Client: A lone phenylalanine sits on a loop at the edge of this site, which is otherwise helical. The target is a Pseudomonas tail fiber assembly protein, and the binder is a nanobody.

Target sequence: MSYAVCNDRYYQRAVSSKEDVAEGEYFSELPVEIISAPLTNDQILAAAIDKADQLLSLAAIRIAPLQDAVDLKKPDADTSLLNNWKQYRIDVSRVTTQSGFPSEIIWPVEPS

Starting nanobody: EVQLVESGGGLVQAGGSLRLSCVASGITYRLPDMAWYRQPPGNERDWVATIFLLGTDYADSVKGRFTVSRDNAKNTLYLQMNSLEPEDTATYYCWDRIRDIWGQGTLVTVSS

Backbone model:
Amino acid sequence: MSYAVCNDRYYQRAVSSKEDVAEGEYFSELPVEIISAPLTNDQILAAAIDKADQLLSLAAIRIAPLQDAVDLKKPDADTSLLNNWKQYRIDVSRVTTQSGFPSEIIWPVEPS
Amino acid sequence: EVQLVESGGGLVQAGGSLRLSCVASGITYRLPDMAWYRQPPGNERDWVATIFLLGTDYADSVKGRFTVSRDNAKNTLYLQMNSLEPEDTATYYCWDRIRDIWGQGTLVTVSS
Repeated sequence: MSYAVCNDRYYQRAVSSKEDVAEGEYFSELPVEIISAPLTNDQILAAAIDKADQLLSLAAIRIAPLQDAVDLKKPDADTSLLNNWKQYRIDVSRVTTQSGFPSEIIWPVEPS
Repeated sequence: EVQLVESGGGLVQAGGSLRLSCVASGITYRLPDMAWYRQPPGNERDWVATIFLLGTDYADSVKGRFTVSRDNAKNTLYLQMNSLEPEDTATYYCWDRIRDIWGQGTLVTVSS
């Protein structure tokens, strides 16, 4: 099995012969060690926003039944836990205001 | 390359309404924190409103009259301006706080 290797070695693909190698690649009879491309600033930012959105979605799921129990005055209603989850949701929504965002983020801790 | 383009400005009589739009291009993920600023003739830019990942904040001078919102599918930020007064006359700018990118502005003139 022969390979077409990207000149920067960020990827390689199997090929049948030298003629299958595209511009910007070189031919190799053996697989080569692939190195990871560094993340761009936009990729780092996108990943941070995606994680924040996932945590906001989780918080909404946790808050809904807690709010229902408080609204219906159930004997097991936990107003303190509800408020802690609401604060968590606010803190996640404002993670963009941290001085280290998006590279070094202190993620809020989920309520227990 | 990220670019912001405002639109929707114009001449409106006092008590009237306008809706401004800010379209972002060159982005492959949803917009993070965005803000509206305005620059009255002969004055510095004043903060109007901010929209975070979740939630909004407003300058006292516009609370109850202006509403900021966004459509993440269209990468568009909106400013709904109601009960306009001559003091609202300004060039309105959208701002991507994370990237420190400004639009070119849209002029709003409120006549008495």

Consultant: That is the target's Phe101, counting sequentially along each chain, with no antibody numbering scheme. All structures and binding effects here come from prediction, not laboratory measurement. Each variant is compared with the reference, the best design up to that point.

Client: What about threonine in place of the binder's Arg30, with isoleucine in place of Phe52?

Consultant: The pair is predicted to bind worse. In CDR1, Arg30 packs on the target's Ile49 and forms a salt bridge with its Asp53; in CDR2, Phe52 rests on the target's Arg94 and Thr97. The variant has no reliable pose, and either swap could be responsible.

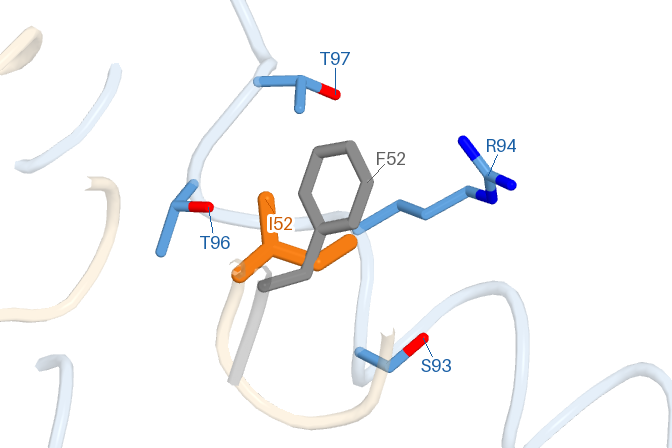
Isoleucine (orange) in place of the binder's Phe52 (gray), near the target's Arg94 and Thr97 (blue). In every panel, a dashed line is a polar contact in that particular model; the text counts only contacts that most of the models share.

Client: Glycine in place of Tyr29, and glutamate in place of Asp57?

Consultant: This is computed to be favorable and becomes the reference. In CDR1, Tyr29 covers the target's Asp42, Leu45, Ala46 and Ile49, whereas glycine only grazes Ala46. In CDR2, Glu57 makes a salt bridge to the target's Arg94 that the shorter aspartate lacks. That may outweigh the lost packing, but the swaps cannot be separated.

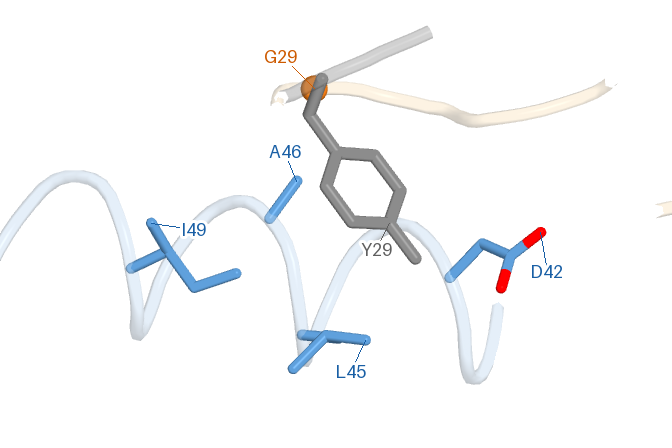
Glycine in place of Tyr29, facing the target's Asp42, Leu45, Ala46 and Ile49.

Client: Histidine in place of Gly29, plus phenylalanine in place of Arg97?

Consultant: Together they are computed to be unfavorable. Histidine regains packing on the target's Leu45, Ala46 and Ile49. In CDR3, however, Arg97's hydrogen bond to the backbone of the target's Thr96 goes, and phenylalanine finds no lasting partner. Extra packing does not guarantee a gain.

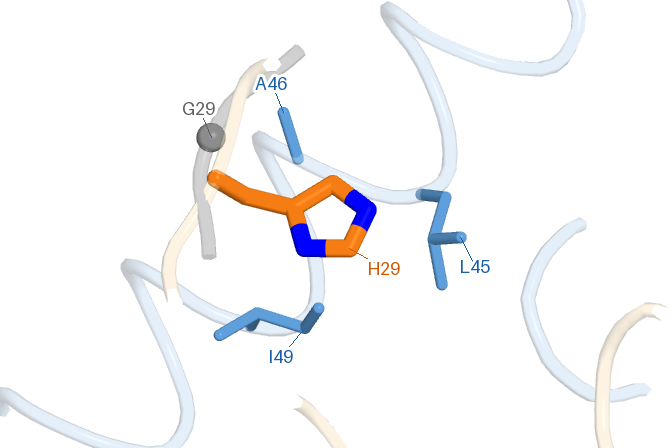
Histidine in place of Gly29, beside the target's Leu45, Ala46 and Ile49.

Client: Tyrosine in place of Pro32?

Consultant: It is predicted to be damaging. This CDR1 proline just brushes the target's Ile49, while tyrosine packs on Ile49 and Thr96. But the binder's Arg30 leaves Ile49, its Ile98 leaves Leu45, and its Arg99 loses a salt bridge to Asp42. The bulky ring probably displaces neighboring contacts.

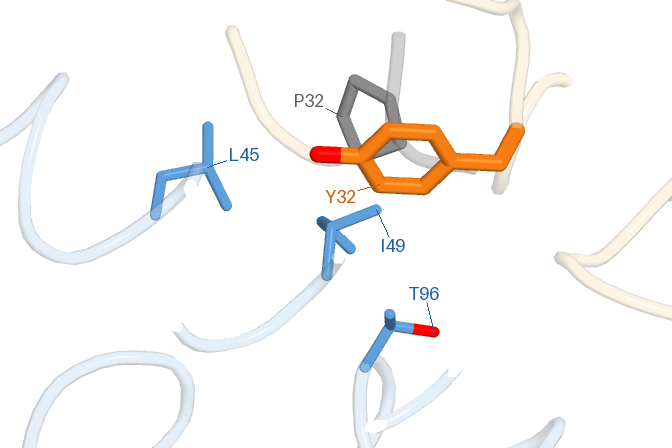
Tyrosine in place of Pro32, near the target's Leu45, Ile49 and Thr96.

Client: Alanine in place of Phe52, with isoleucine in place of Leu53?

Consultant: That variant is predicted to bind far worse, with no dependable pose. In the reference, CDR2's Leu53 lies against the target's Ile49 and Thr96. Isoleucine branches closer to the backbone and alanine removes the neighboring ring, so either could spoil the fit.

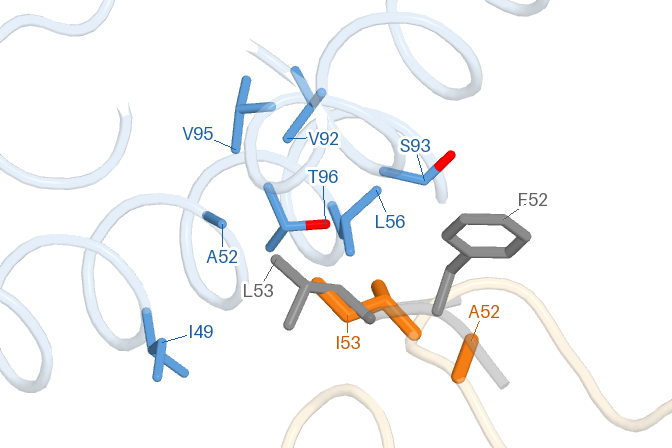
Isoleucine in place of Leu53 and alanine in place of Phe52, near the target's Ile49, Ser93 and Thr96.

Client: And leucine in place of Phe52, with alanine in place of Leu53?

Consultant: The combination is computed to be strongly unfavorable, and its placement is uncertain. Both side chains stay hydrophobic but shrink, plausibly leaving too little to cover the target around Thr96 and Thr97.

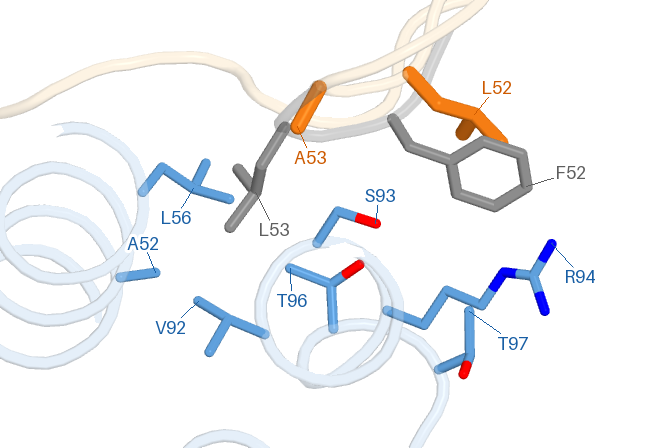
Alanine in place of Leu53 and leucine in place of Phe52, near the target's Ser93, Arg94, Thr96 and Thr97.

Client: Glutamate in place of Asp33, and methionine in place of Leu53?

Consultant: Worse binding is predicted. In CDR1, glutamate keeps aspartate's hydrogen bond and packing with the target's Thr96. Methionine moves from the target's Ile49 and Thr96 to Ala52, Leu56 and Ser93, and the binder's Arg99 loses its salt bridge. The longer side chains may shift how the nanobody sits.

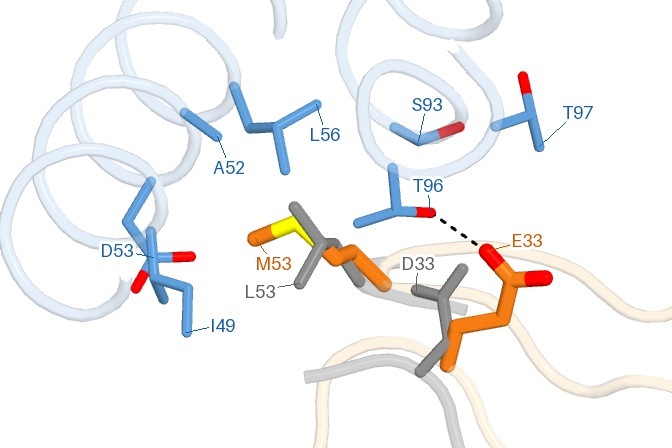
Methionine in place of Leu53 and glutamate in place of Asp33, near the target's Ala52, Leu56, Ser93 and Thr96.

Client: Methionine in place of Arg30, with tyrosine in place of Glu57?

Consultant: These are predicted to be highly damaging, and no convincing pose emerges. Neutral side chains cannot keep the salt bridges to the target's Asp53 and Arg94, a likely cause, though each swap's share is unknown.

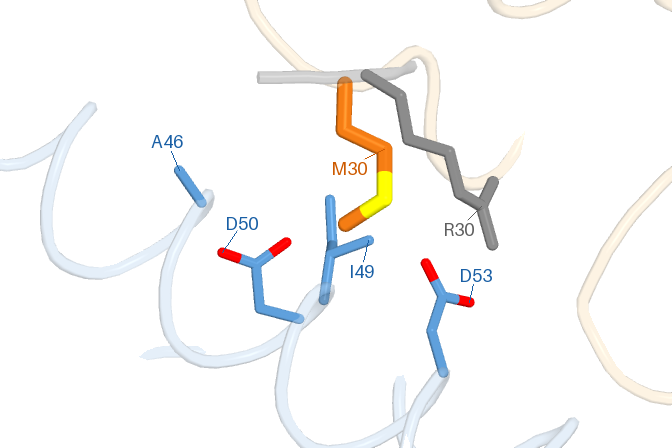
Methionine in place of Arg30, overlaid on the earlier design's pose near the target's Ile49 and Asp53.

Client: Phenylalanine in place of Leu53 alone?

Consultant: It is predicted to bind far worse. Leucine's packing on the target's Ile49 and Thr96 gives way to an uncertain pose. A rigid ring presumably fits poorly in that space, despite being hydrophobic.

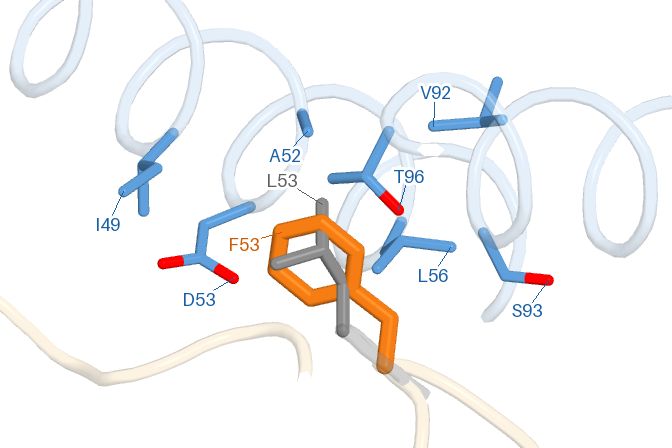
Phenylalanine in place of Leu53, near the target's Ile49, Leu56 and Thr96.

Client: Glutamate in place of Phe52, and proline in place of Leu54?

Consultant: This pairing is computed to be very unfavorable, with no trustworthy pose. Leu54 normally packs on the target's Leu56 and Arg89. Proline may distort CDR2, while glutamate offers a charge where a ring supplies packing.

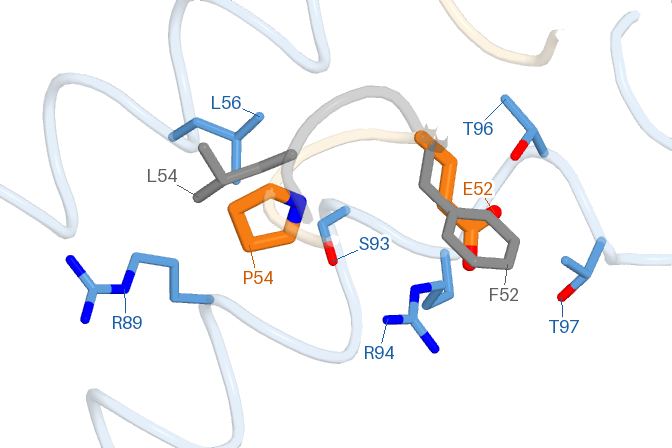
Glutamate in place of Phe52 and proline in place of Leu54, overlaid on the earlier design's pose near the target's Leu56, Arg89, Arg94 and Thr97.

Client: Asparagine in place of Arg30, with tyrosine in place of Arg97?

Consultant: Much worse binding is predicted, and the pose is unresolved. The swaps remove both the charge paired with the target's Asp53 and the arginine bonded to its Thr96 backbone. Either loss could matter.

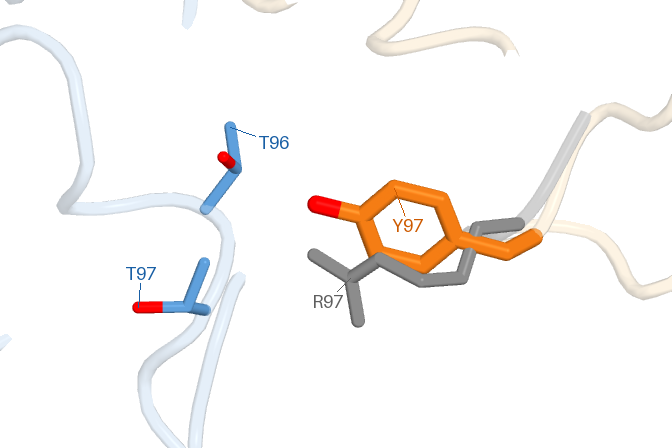
Tyrosine in place of Arg97, overlaid on the earlier design's pose near the target's Thr96 and Thr97.

Client: Arginine in place of Thr28, and aspartate in place of Phe52?

Consultant: They are predicted to be severely damaging. Thr28, in CDR1, lightly touches the target's Asp42 and Ala46. Although each new charge could in principle find an opposite one, at the target's Asp42 or Arg94, no credible pose results. Losing the ring is a possible cause.

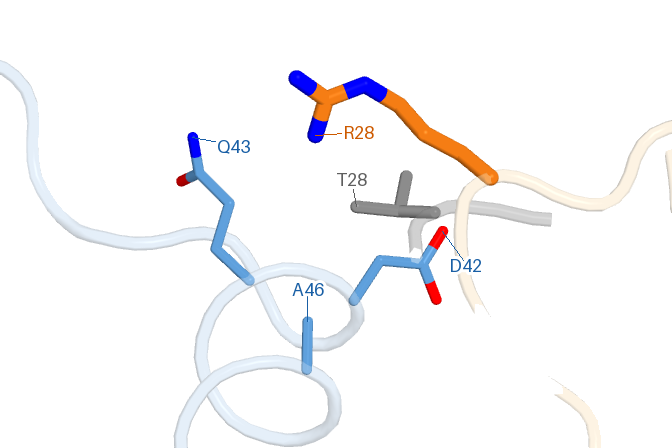
Arginine in place of Thr28, near the target's Asp42, Gln43 and Ala46.

Client: Tryptophan in place of Phe52?

Consultant: This swap is predicted to be advantageous and joins the reference. Tryptophan keeps the packing on the target's Thr97, though not on Arg94 here, and the binder's Ile98 gains contact with Thr96. A broader ring may suit this surface, but the contacts only partly explain the gain.

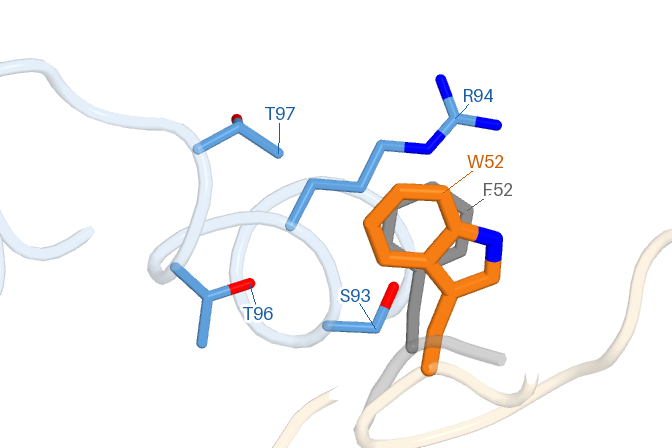
Tryptophan in place of Phe52, beside the target's Arg94, Thr96 and Thr97.

Client: Threonine in place of Ile98?

Consultant: It is computed to be unfavorable. This CDR3 isoleucine spans the target's Leu45, Thr96 and Phe101, and threonine loses Leu45. A smaller, polar side chain probably serves this greasy patch less well.

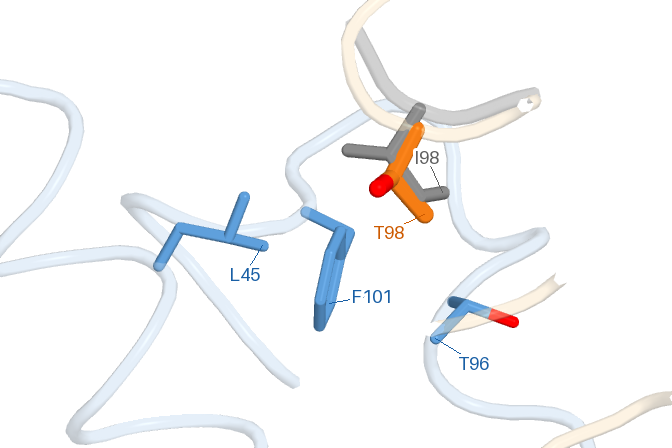
Threonine in place of Ile98, near the target's Leu45, Thr96 and Phe101.

Client: Tyrosine in place of Leu54, with valine in place of Ile98?

Consultant: The variant is predicted to bind far worse. Tyrosine keeps the target's Leu56, trades Arg89 for Ser93 and hydrogen-bonds to Asp53. Valine keeps the target's Phe101 and touches Pro102, but leaves Leu45 and Thr96. The binder's Thr28 also lets go of Asp42 and Ala46, suggesting a shifted interface.

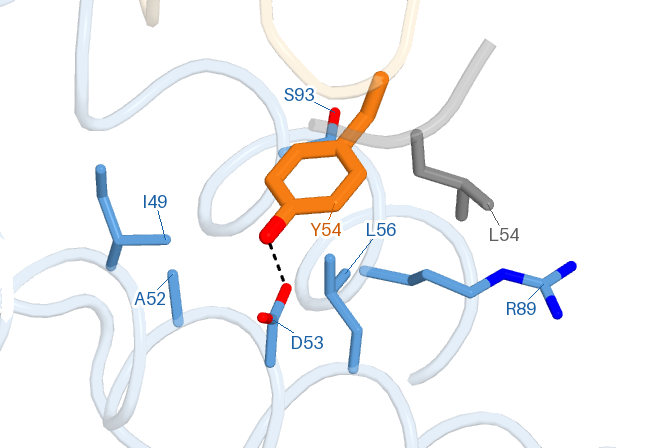
Tyrosine in place of Leu54, near the target's Asp53, Leu56 and Ser93.

Client: Tyrosine in place of Leu54, with isoleucine in place of Arg97?

Consultant: This version is predicted to bind better, and both swaps enter the reference. Tyrosine packs on the target's Leu56, Arg89 and Ile90, with a hydrogen bond to Arg89 and a backbone one to Ser93. Ile97 gives up arginine's bond to the target's Thr96 and makes no stable contact. Tyrosine's effect may depend on its partner swap, so neither earns sole credit.

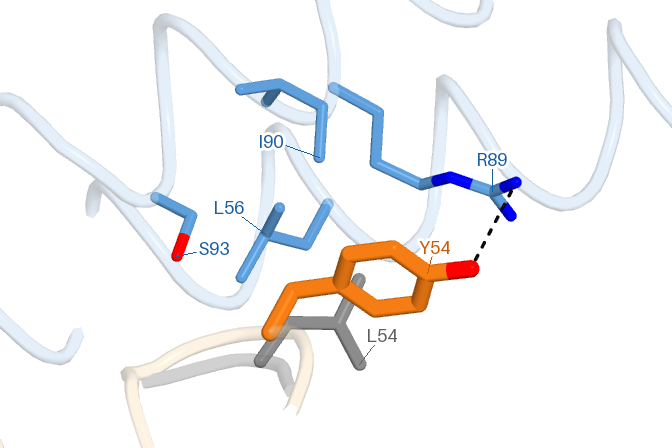
Tyrosine in place of Leu54, among the target's Leu56, Arg89, Ile90 and Ser93.

Client: Tyrosine in place of Arg30?

Consultant: It is computed to be strongly unfavorable. The ring packs on the target's Ala46 and Ile49, but the salt bridge to Asp53 disappears, and the binder's Thr28, Trp52 and Leu53 all lose some packing. The charge appears important, consistent with every other replacement of Arg30.

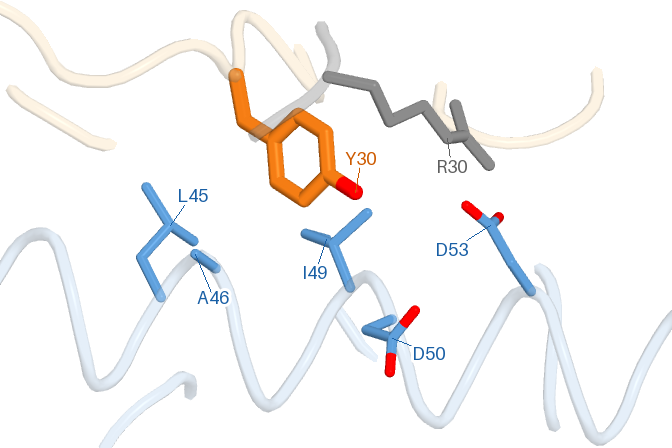
Tyrosine in place of Arg30, near the target's Ala46, Ile49 and Asp53.

Client: Which design comes out best overall?

Consultant: The one carrying Gly29, Trp52, Tyr54, Glu57 and Ile97. It is predicted to bind far better than the start, with a confidently modelled interface.

Final sequence: EVQLVESGGGLVQAGGSLRLSCVASGITGRLPDMAWYRQPPGNERDWVATIWLYGTEYADSVKGRFTVSRDNAKNTLYLQMNSLEPEDTATYYCWDIIRDIWGQGTLVTVSS

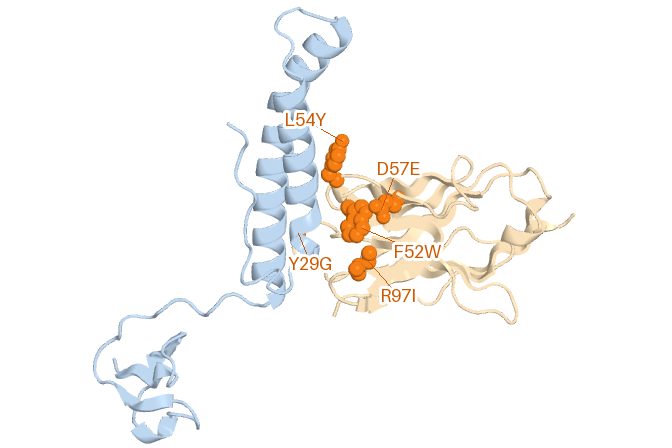
The final complex, with the target pale blue, the binder pale orange and side chains that differ from the start as orange spheres.

Client: So what does this target want?

Consultant: The predictions favor hydrophobic packing supported by well-placed polar groups. On the target's first contact helix, Asp53 pairs with the binder's Arg30, while Asp42 takes a salt bridge from Arg99 and hydrogen bonds from Thr28. The target's Thr96 hydrogen-bonds to the binder's Asp33, and its patch of Leu45, Thr96 and Phe101 suits isoleucine at binder position 98.

In CDR2, they favor a large aromatic at 52, resting on the target's Arg94 in the final model, and leucine at 53, against its Ser93 and Thr96. Tyrosine at 54 fits by the target's Leu56, Arg89 and Ile90, at least alongside the binder's Ile97.

They argue against removing Arg30's charge, putting a ring at 32 or 53, or shrinking Ile98. Smaller or acidic residues at 52 also look risky, although they appear only with other swaps.